Sequential edits to a nanobody against a bacterial methyl-accepting chemotaxis protein

The target was a methyl-accepting chemotaxis protein from Bacteria, possibly a single domain of it. Such receptors pass chemical signals to the machinery that steers swimming cells.

Target sequence: MHAVEALNQQAEKVEEIISLVSDIAEQTNLLTLNASIEAARAGEHGKGFAVVADEVRKLADESSKAVQGVRDLIQNIQSEVGNVVSNIESQVKAASDDLPKRRKQAKCLQLWKVLFK

Starting nanobody sequence: DVQLVESGGGLVQPGGSLRLSCAASGRTISNDVVGWFRQAPGKEREFVVAIGPRGITVDAVSLEGRFTISRDNAKNTVYLQINSLRPEDTAVYYCASVDIEKYGGGITIDSFVYWGQGTLVTVSS

In silico complex, binder last:
Amino acid sequence: MHAVEALNQQAEKVEEIISLVSDIAEQTNLLTLNASIEAARAGEHGKGFAVVADEVRKLADESSKAVQGVRDLIQNIQSEVGNVVSNIESQVKAASDDLPKRRKQAKCLQLWKVLFK
Amino acid sequence: DVQLVESGGGLVQPGGSLRLSCAASGRTISNDVVGWFRQAPGKEREFVVAIGPRGITVDAVSLEGRFTISRDNAKNTVYLQINSLRPEDTAVYYCASVDIEKYGGGITIDSFVYWGQGTLVTVSS
Repeated sequence: MHAVEALNQQAEKVEEIISLVSDIAEQTNLLTLNASIEAARAGEHGKGFAVVADEVRKLADESSKAVQGVRDLIQNIQSEVGNVVSNIESQVKAASDDLPKRRKQAKCLQLWKVLFK
Repeated sequence: DVQLVESGGGLVQPGGSLRLSCAASGRTISNDVVGWFRQAPGKEREFVVAIGPRGITVDAVSLEGRFTISRDNAKNTVYLQINSLRPEDTAVYYCASVDIEKYGGGITIDSFVYWGQGTLVTVSS
């Protein structure tokens, strides 16, 4: 259970990083929108700037897609961890429920043997 | 069936303030990039300000600080606060949005495919 809890804590930290990178990507994407508008205003003089702005925009888009992929993977890992925890809890409960019944039956049989020799 | 409807335009004095609204119907715009544009008489339409789904904003460099965009996703509405109004701000103001899911990443002026009819702001000289 400590290992599962540590894994969940690390997943939360990864989610914080994902959120930060997603904010940066959106900011970059919106800044390149502004840059493309200014490059269009500059006409021929802005063509080089427009090419650089478009390349930065593509990098922001690629970063956003990569981060979403990491988010999907983390969500799948968290789901599998939840399943493992649920299975362990079910196995512990089943074992706990079974032990009293076996001891009670053994005690009844032992008393019966003593009383009816 | 997507419709963007701007409101809040009118006649204002120089130095005044005005708040425009852009209400969306037929589509939830919470995951869109929404922008404000304006067109003065005899001029080309120009970019004013935009807001992304995460709340990040960008404004046109020439209009620094006087135009603030905000979003109310519960009302499916975007606002434009215009402060320190000048006669040069007289224009029809348009709201527009980008469907990021439909158009992928990357945002350009051509990505804005849903447009409202506009609301007129007149600043008296």

Nothing described here was made or tested in a laboratory; structures and binding effects alike are computed predictions. Residues are numbered sequentially along each chain, not by an antibody scheme.

The modelled site lay on helices of the target. In the starting design, CDR2 carried most of the contact. The side chain of binder Arg54 hydrogen-bonded to target Ser19, at both its side chain and its backbone, formed a salt bridge with Asp23, and packed against Ser22, Asp23 and Glu26. Binder Ile56 and Val58 lay against target Leu30, and Val33 of CDR1 touched the same leucine. Framework Phe47 and CDR3 residues Ile107, Ile109 and Phe112 covered target Leu33 and Ile37.

Each mutant below was compared with the parent, meaning the best design up to that point.

1. The first mutant carried Pro53Lys in CDR2. Pro53 made only slight contact with target Glu26. The mutant is expected to be a weaker binder, and the starting design remained the parent. Lys53 gained a backbone hydrogen bond to Glu26, and its positive charge should suit that residue, so the contacts do not explain the loss.

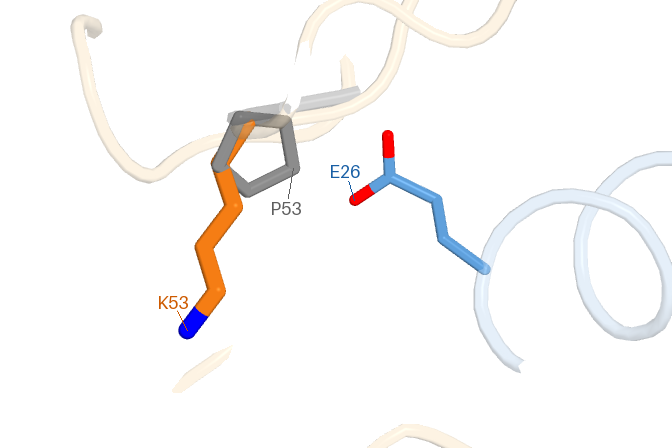
Close-up of Pro53Lys with target Glu26; the old side chain is gray, the new one orange and the target's residues blue. Each close-up shows one of several predicted models, with close polar atoms joined by dashes; only those that persist from model to model count as bonds in the text.

2. This mutant combined Arg54Ile, Val58Gln and Asp59Glu, all in CDR2. Arg54 held Ser19 and Asp23 as described above, Val58 packed on target Leu30 and Asn34, and the backbone of Asp59 hydrogen-bonded to Asn34. Predicted binding was far weaker, and the parent was unchanged. No reliable pose emerged from which to read new contacts. Uncharged Ile cannot form the salt bridge to Asp23, which probably contributed, although the edits were not separated.

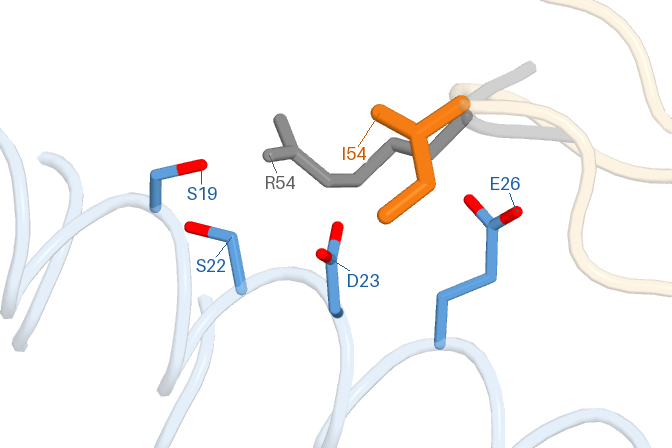
Close-up of Arg54Ile, laid onto the earlier design's pose, with target Ser19, Ser22, Asp23 and Glu26.

3. The edit was Asp59Arg, which reversed a charge in CDR2. Asp59 met the target only through its backbone, hydrogen-bonded to Asn34. The mutant is superior by the score and became the parent. Arg59 kept that backbone bond, and nearby binder Val61 now packed on Asn34. The new side chain had no modelled contact of its own, so the contacts account for the gain only in part.

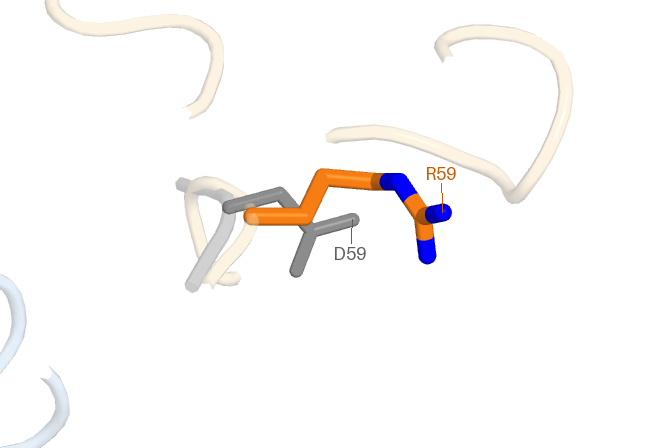
Close-up of Asp59Arg; no target residue is close enough to be drawn.

4. Gly106Ala was made in CDR3, where Gly106 lightly brushed target Asn29 and Arg57. The edit is predicted to be neutral, and the parent was retained. Ala106 packed on Arg57, but a single added methyl group offers little new surface, which may be why the balance hardly moved.

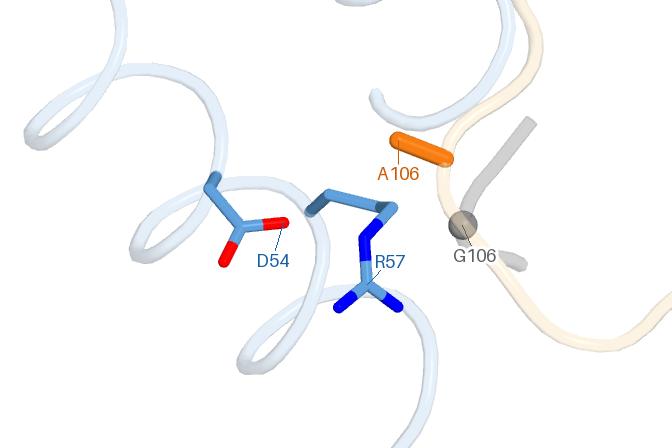
Close-up of Gly106Ala with target Asp54 and Arg57.

5. Pro53Ser and Ile56Tyr in CDR2 were joined to Gly106Ala in CDR3. Pro53 grazed Glu26; Ile56 packed on target Asp23, Glu26, Gln27 and Leu30 and gave a backbone hydrogen bond to Glu26; Gly106 sat lightly by Asn29 and Arg57. The combination is predicted to be strongly deleterious, and the parent stood. The model did not settle on a trustworthy arrangement. Since Gly106Ala alone had been neutral, suspicion falls on the CDR2 edits, singly or together.

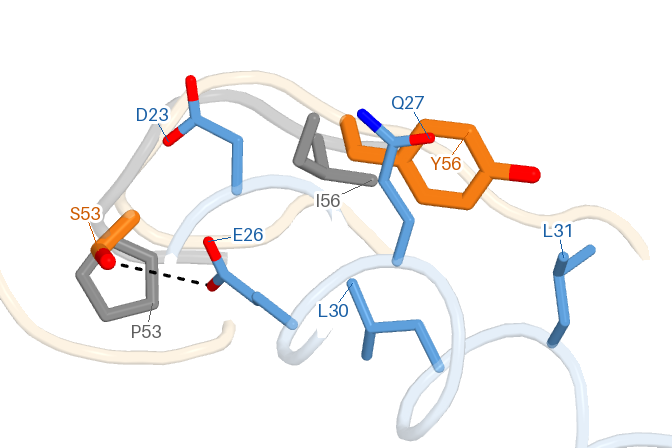
Close-up of Ile56Tyr and Pro53Ser with target Asp23, Glu26, Gln27, Leu30 and Leu31.

6. Val58Thr in CDR2 was paired with Gly106Ala. In the parent, Val58 packed on target Leu30 and Leu31, while Gly106 made its slight contacts with Asn29 and Arg57. Predicted binding was essentially unchanged, so the parent stayed. Thr58 still packed on Leu30 and added a hydrogen bond to Asn34; Ala106 only grazed Asn29, and Val61 reached target Glu38. Thr is close to Val in size but has a hydroxyl, which fits a spot between a leucine and an asparagine.

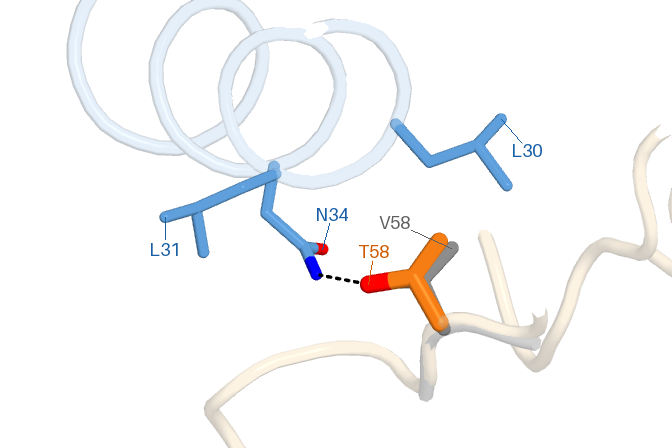
Close-up of Val58Thr with target Leu30, Leu31 and Asn34.

7. Here the edits were Ile56Asn, Val58Phe and Gly105Lys. Ile56 and Val58 supplied the CDR2 packing around Leu30, and the backbone of Gly105 in CDR3 hydrogen-bonded to target Asn29. The mutant is expected to be a much weaker binder, and the parent was kept. Its pose was too uncertain to interpret. Polar Asn is a poorer partner than Ile for Leu30, a plausible part of the cause, but no edit was isolated.

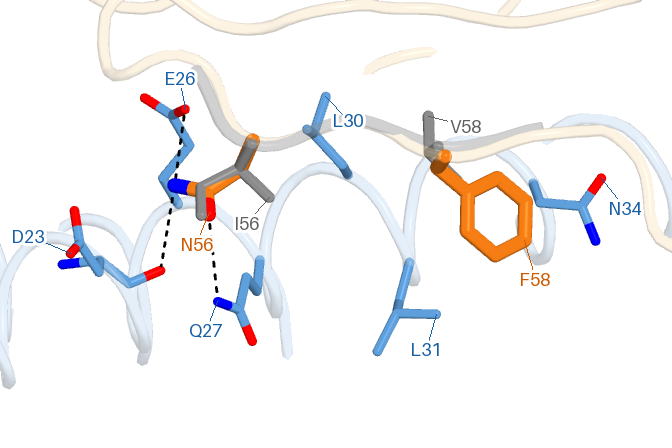
Close-up of Ile56Asn and Val58Phe with target Asp23, Glu26, Gln27, Leu30, Leu31 and Asn34.

8. Gly52Arg was tried alone in CDR2. Gly52 lay lightly against target Glu26 and Leu30. By the score the mutant is far inferior, and the parent did not change. No dependable contacts could be assigned. Arg is oppositely charged to Glu26, so its bulk, where glycine had no side chain at all, is the likelier problem.

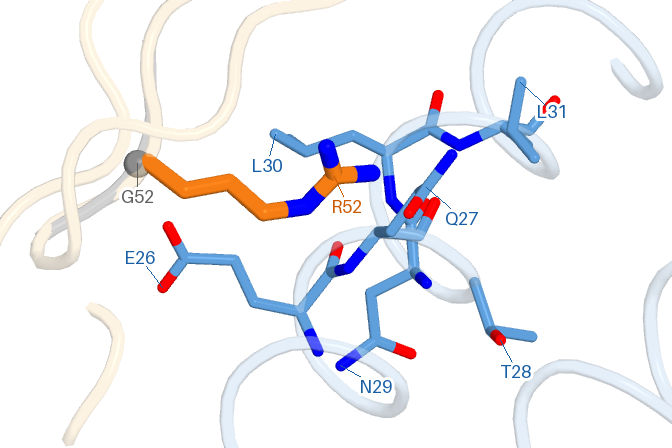
Close-up of Gly52Arg, laid onto the earlier design's pose, with target Glu26, Gln27, Thr28, Asn29, Leu30 and Leu31.

9. Val58Thr returned, now with Gly105Phe and Ile107Ser in CDR3. Val58 packed on Leu30 and Leu31, Gly105 gave its backbone bond to Asn29, and Ile107 lightly touched Asn29, Leu30, Leu33 and Arg57. The set is predicted to be beneficial, and this mutant became the parent. Phe105 packed on target Asn29 and Asp61 with a backbone hydrogen bond to Arg57, Thr58 again bonded to Asn34, and Ser107 had only slight contacts. The broad aromatic ring of Phe105 probably helped by adding surface, though its effect was not separated from that of Ile107Ser.

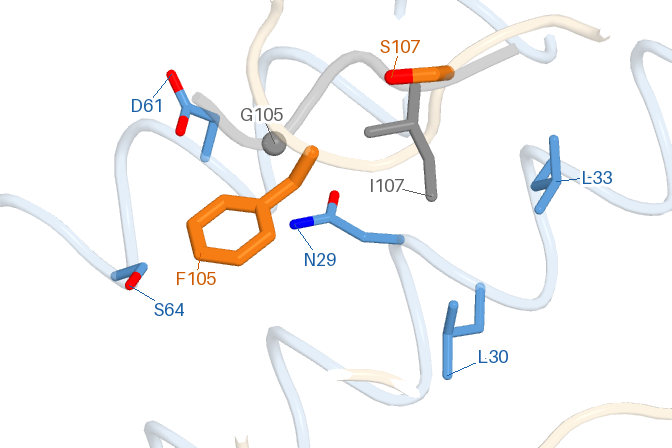
Close-up of Ile107Ser and Gly105Phe with target Asn29, Leu30, Leu33, Asp61 and Ser64.

10. Gly52Asp, Arg54Trp and Phe105Leu were combined. Gly52 sat near Glu26 and Leu30, Arg54 held Ser19 and Asp23, and Phe105 packed on Asn29 and Asp61. Predicted binding was weaker, and the parent remained in place. The nanobody adopted a different pose: Trp54 packed on target Ala39, Ala40, Gly46, Lys47 and Ala50, Asp52 grazed Ser36 and Ala50, and Leu105 had no lasting contact. Trp cannot replace the charge pairing of Arg54, which may have helped release the original site.

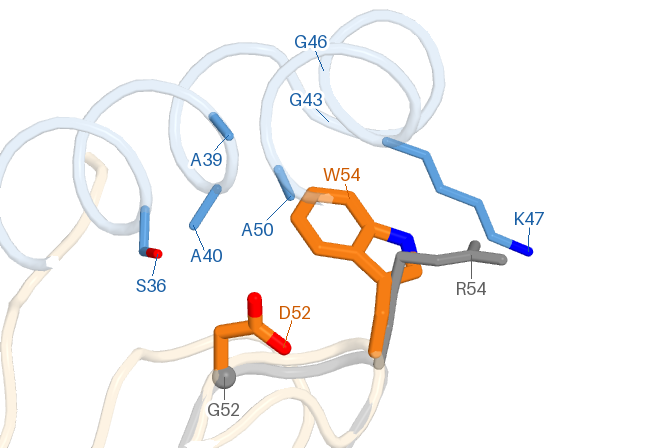
Close-up of Arg54Trp and Gly52Asp, with the old binder laid onto the new pose, and target Ser36, Ala39, Ala40, Gly43, Gly46, Lys47 and Ala50.

11. The CDR2 edits Pro53Tyr, Arg54Asn and Thr58Trp were made together. Pro53 touched Glu26 slightly, Arg54 made its salt bridge and hydrogen bonds, and Thr58 packed on Leu30 and bonded to Asn34. A much weaker binder is expected, and the parent was not replaced. The predicted complex was too ill-defined to give contacts. Asn is polar but uncharged, so the loss of the salt bridge to Asp23 is one likely factor among the three edits.

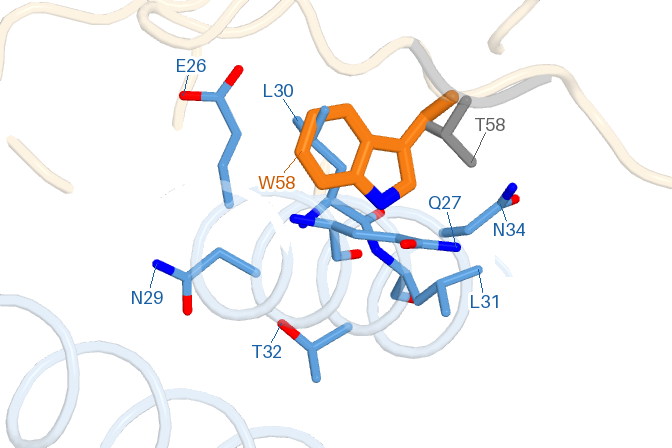
Close-up of Thr58Trp, laid onto the earlier design's pose, with target Glu26, Gln27, Asn29, Leu30, Leu31, Thr32 and Asn34.

12. Gly52Arg and Arg54Ile in CDR2 were joined by Ser107Arg in CDR3. Gly52 and Arg54 had the contacts already described, and Ser107 brushed target Leu33, Ser36 and Arg57. The mutant is predicted to be severely deleterious, leaving the parent as it was. Again no credible pose was obtained. Gly52Arg had been just as harmful alone in an earlier parent, so it may account for much of the loss here.

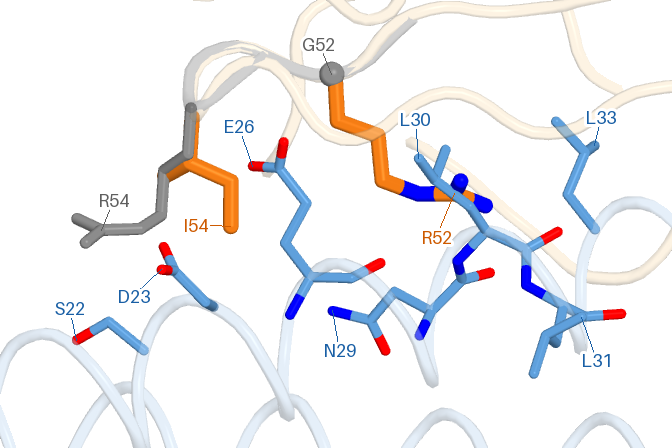
Close-up of Arg54Ile and Gly52Arg, laid onto the earlier design's pose, with target Ser22, Asp23, Glu26, Asn29, Leu30, Leu31 and Leu33.

13. Arg54Glu was combined with Ser107Arg and Phe112Tyr. Arg54 faced Asp23 and Glu26, Ser107 lay near Arg57, and Phe112 in CDR3 packed on Leu33. Binding is predicted to be far weaker, and the parent was carried on. The interface could not be modelled with confidence. Glu54 would set a negative charge against two acidic target residues, a probable but unisolated cause.

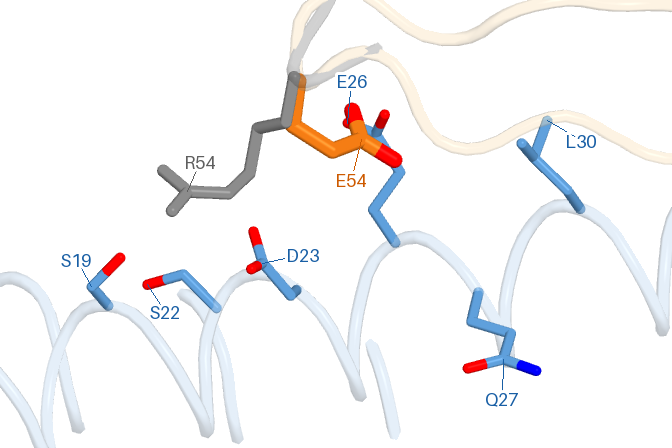
Close-up of Arg54Glu, laid onto the earlier design's pose, with target Ser19, Ser22, Asp23, Glu26, Gln27 and Leu30.

14. Three CDR3 edits were made: Val98Ile, Ser107Ile and Thr108Gly. Val98 had no steady contact, Ser107 had slight ones, and Thr108 packed on target Ser36. The score placed the mutant level with the parent, which was retained. The pose shifted: Ile98 packed on Leu33, Ile107 on Ala50, Val51 and Asp54, and Gly108 made a backbone hydrogen bond to Ser36. Binder Tyr103 and Ser111 gained contacts with Asp61 and Arg57, while Phe105 lost Asn29. Gains and losses may simply have offset each other.

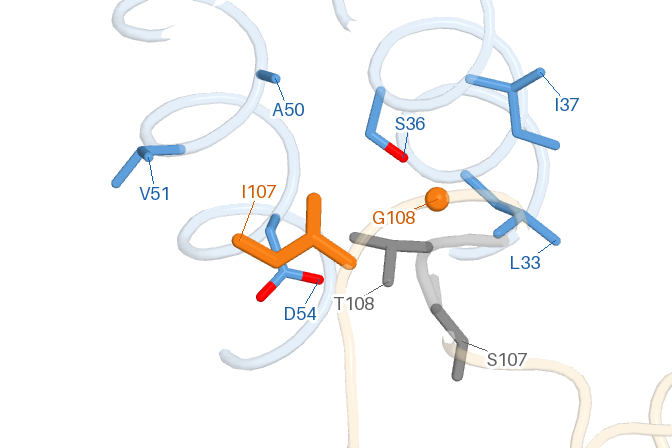
Close-up of Ser107Ile and Thr108Gly, with the old binder laid onto the new pose, and target Leu33, Ser36, Ile37, Ala50, Val51 and Asp54.

15. Gly52Val and Pro53Met were neighboring edits in CDR2. Gly52 lightly touched Glu26 and Leu30, and Pro53 touched Glu26. The pair is far inferior by the score, and the parent held. No firm contacts could be read from the model. Added bulk at position 52 is again a reasonable suspect, although Pro53Met was not tested apart from it.

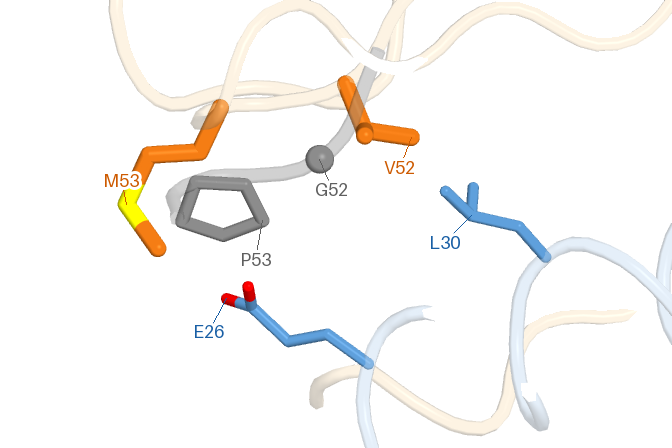
Close-up of Gly52Val and Pro53Met with target Glu26 and Leu30.

16. Ile56Tyr and Gly106Ala were combined in the current parent, this time with Pro53 intact. Ile56 packed on Asp23, Glu26, Gln27 and Leu30 with a backbone bond to Glu26, and Gly106 touched Leu33 and Arg57 slightly. The mutant is expected to be a stronger binder and became the parent. Tyr56 kept the backbone bond and the packing on Asp23, Glu26 and Gln27; Ala106 gained a backbone hydrogen bond to Asn29, and Val61 packed on Glu38, while Val33 lost Leu30. Tyr, both aromatic and polar, suits this mixed surface, but its share of the gain was not isolated.

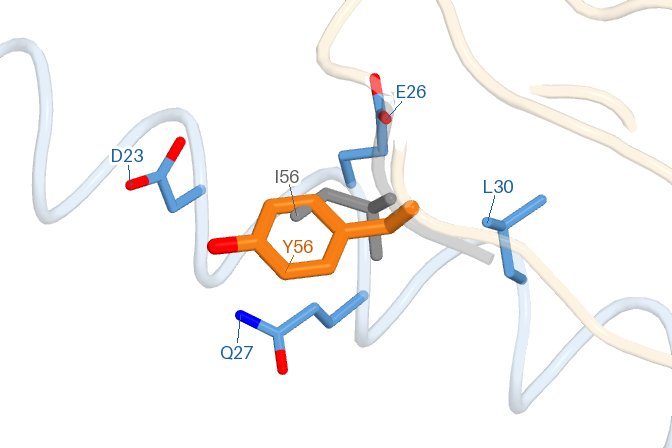
Close-up of Ile56Tyr with target Asp23, Glu26, Gln27 and Leu30.

This last mutant was the best design overall, predicted to bind far more strongly than the starting nanobody, with moderate confidence in its interface. It carried Ile56Tyr, Val58Thr, Asp59Arg, Gly105Phe, Gly106Ala and Ile107Ser.

Best design sequence: DVQLVESGGGLVQPGGSLRLSCAASGRTISNDVVGWFRQAPGKEREFVVAIGPRGYTTRAVSLEGRFTISRDNAKNTVYLQINSLRPEDTAVYYCASVDIEKYGFASTIDSFVYWGQGTLVTVSS

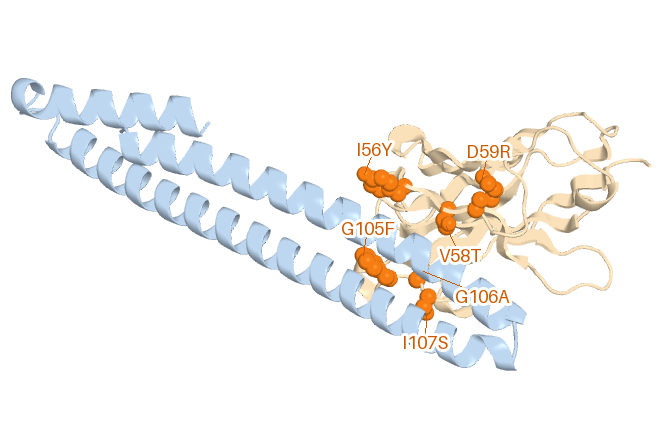
The whole final complex, with the target pale blue, the binder pale orange, and the side chains that differ from the start shown as orange spheres.

What this target wants from a binder

The predictions favor a CDR2 anchored by a positive charge. Arg54 met Ser19, Asp23 and Glu26, and every mutant that replaced it scored worse, though always alongside other edits. Position 52 should stay glycine: Arg failed there alone, and Asp and Val appeared only in losing combinations. Proline is the safest choice at 53, where Lys alone was harmful and Ser, Tyr and Met occurred only in losing sets.

Position 56 favors a side chain that packs beside Glu26 and Gln27. Tyr served in the best design but failed earlier alongside Pro53Ser, so its value may depend on its surroundings. Position 58 suits a small side chain such as Thr, which can reach Leu30 and Asn34; Gln, Phe and Trp appeared only in failed combinations. Arg at 59 was beneficial alone, for reasons the contacts leave partly open.

In CDR3, a large aromatic at 105 is favored, with Phe covering Asn29, Arg57 and Asp61 in the best design. Ala at 106 is tolerated. Ser at 107 is acceptable, whereas Arg, which would sit near target Arg57, appeared only in failures. Phe47 and Phe112 supply apolar cover for Leu33 and are best left alone.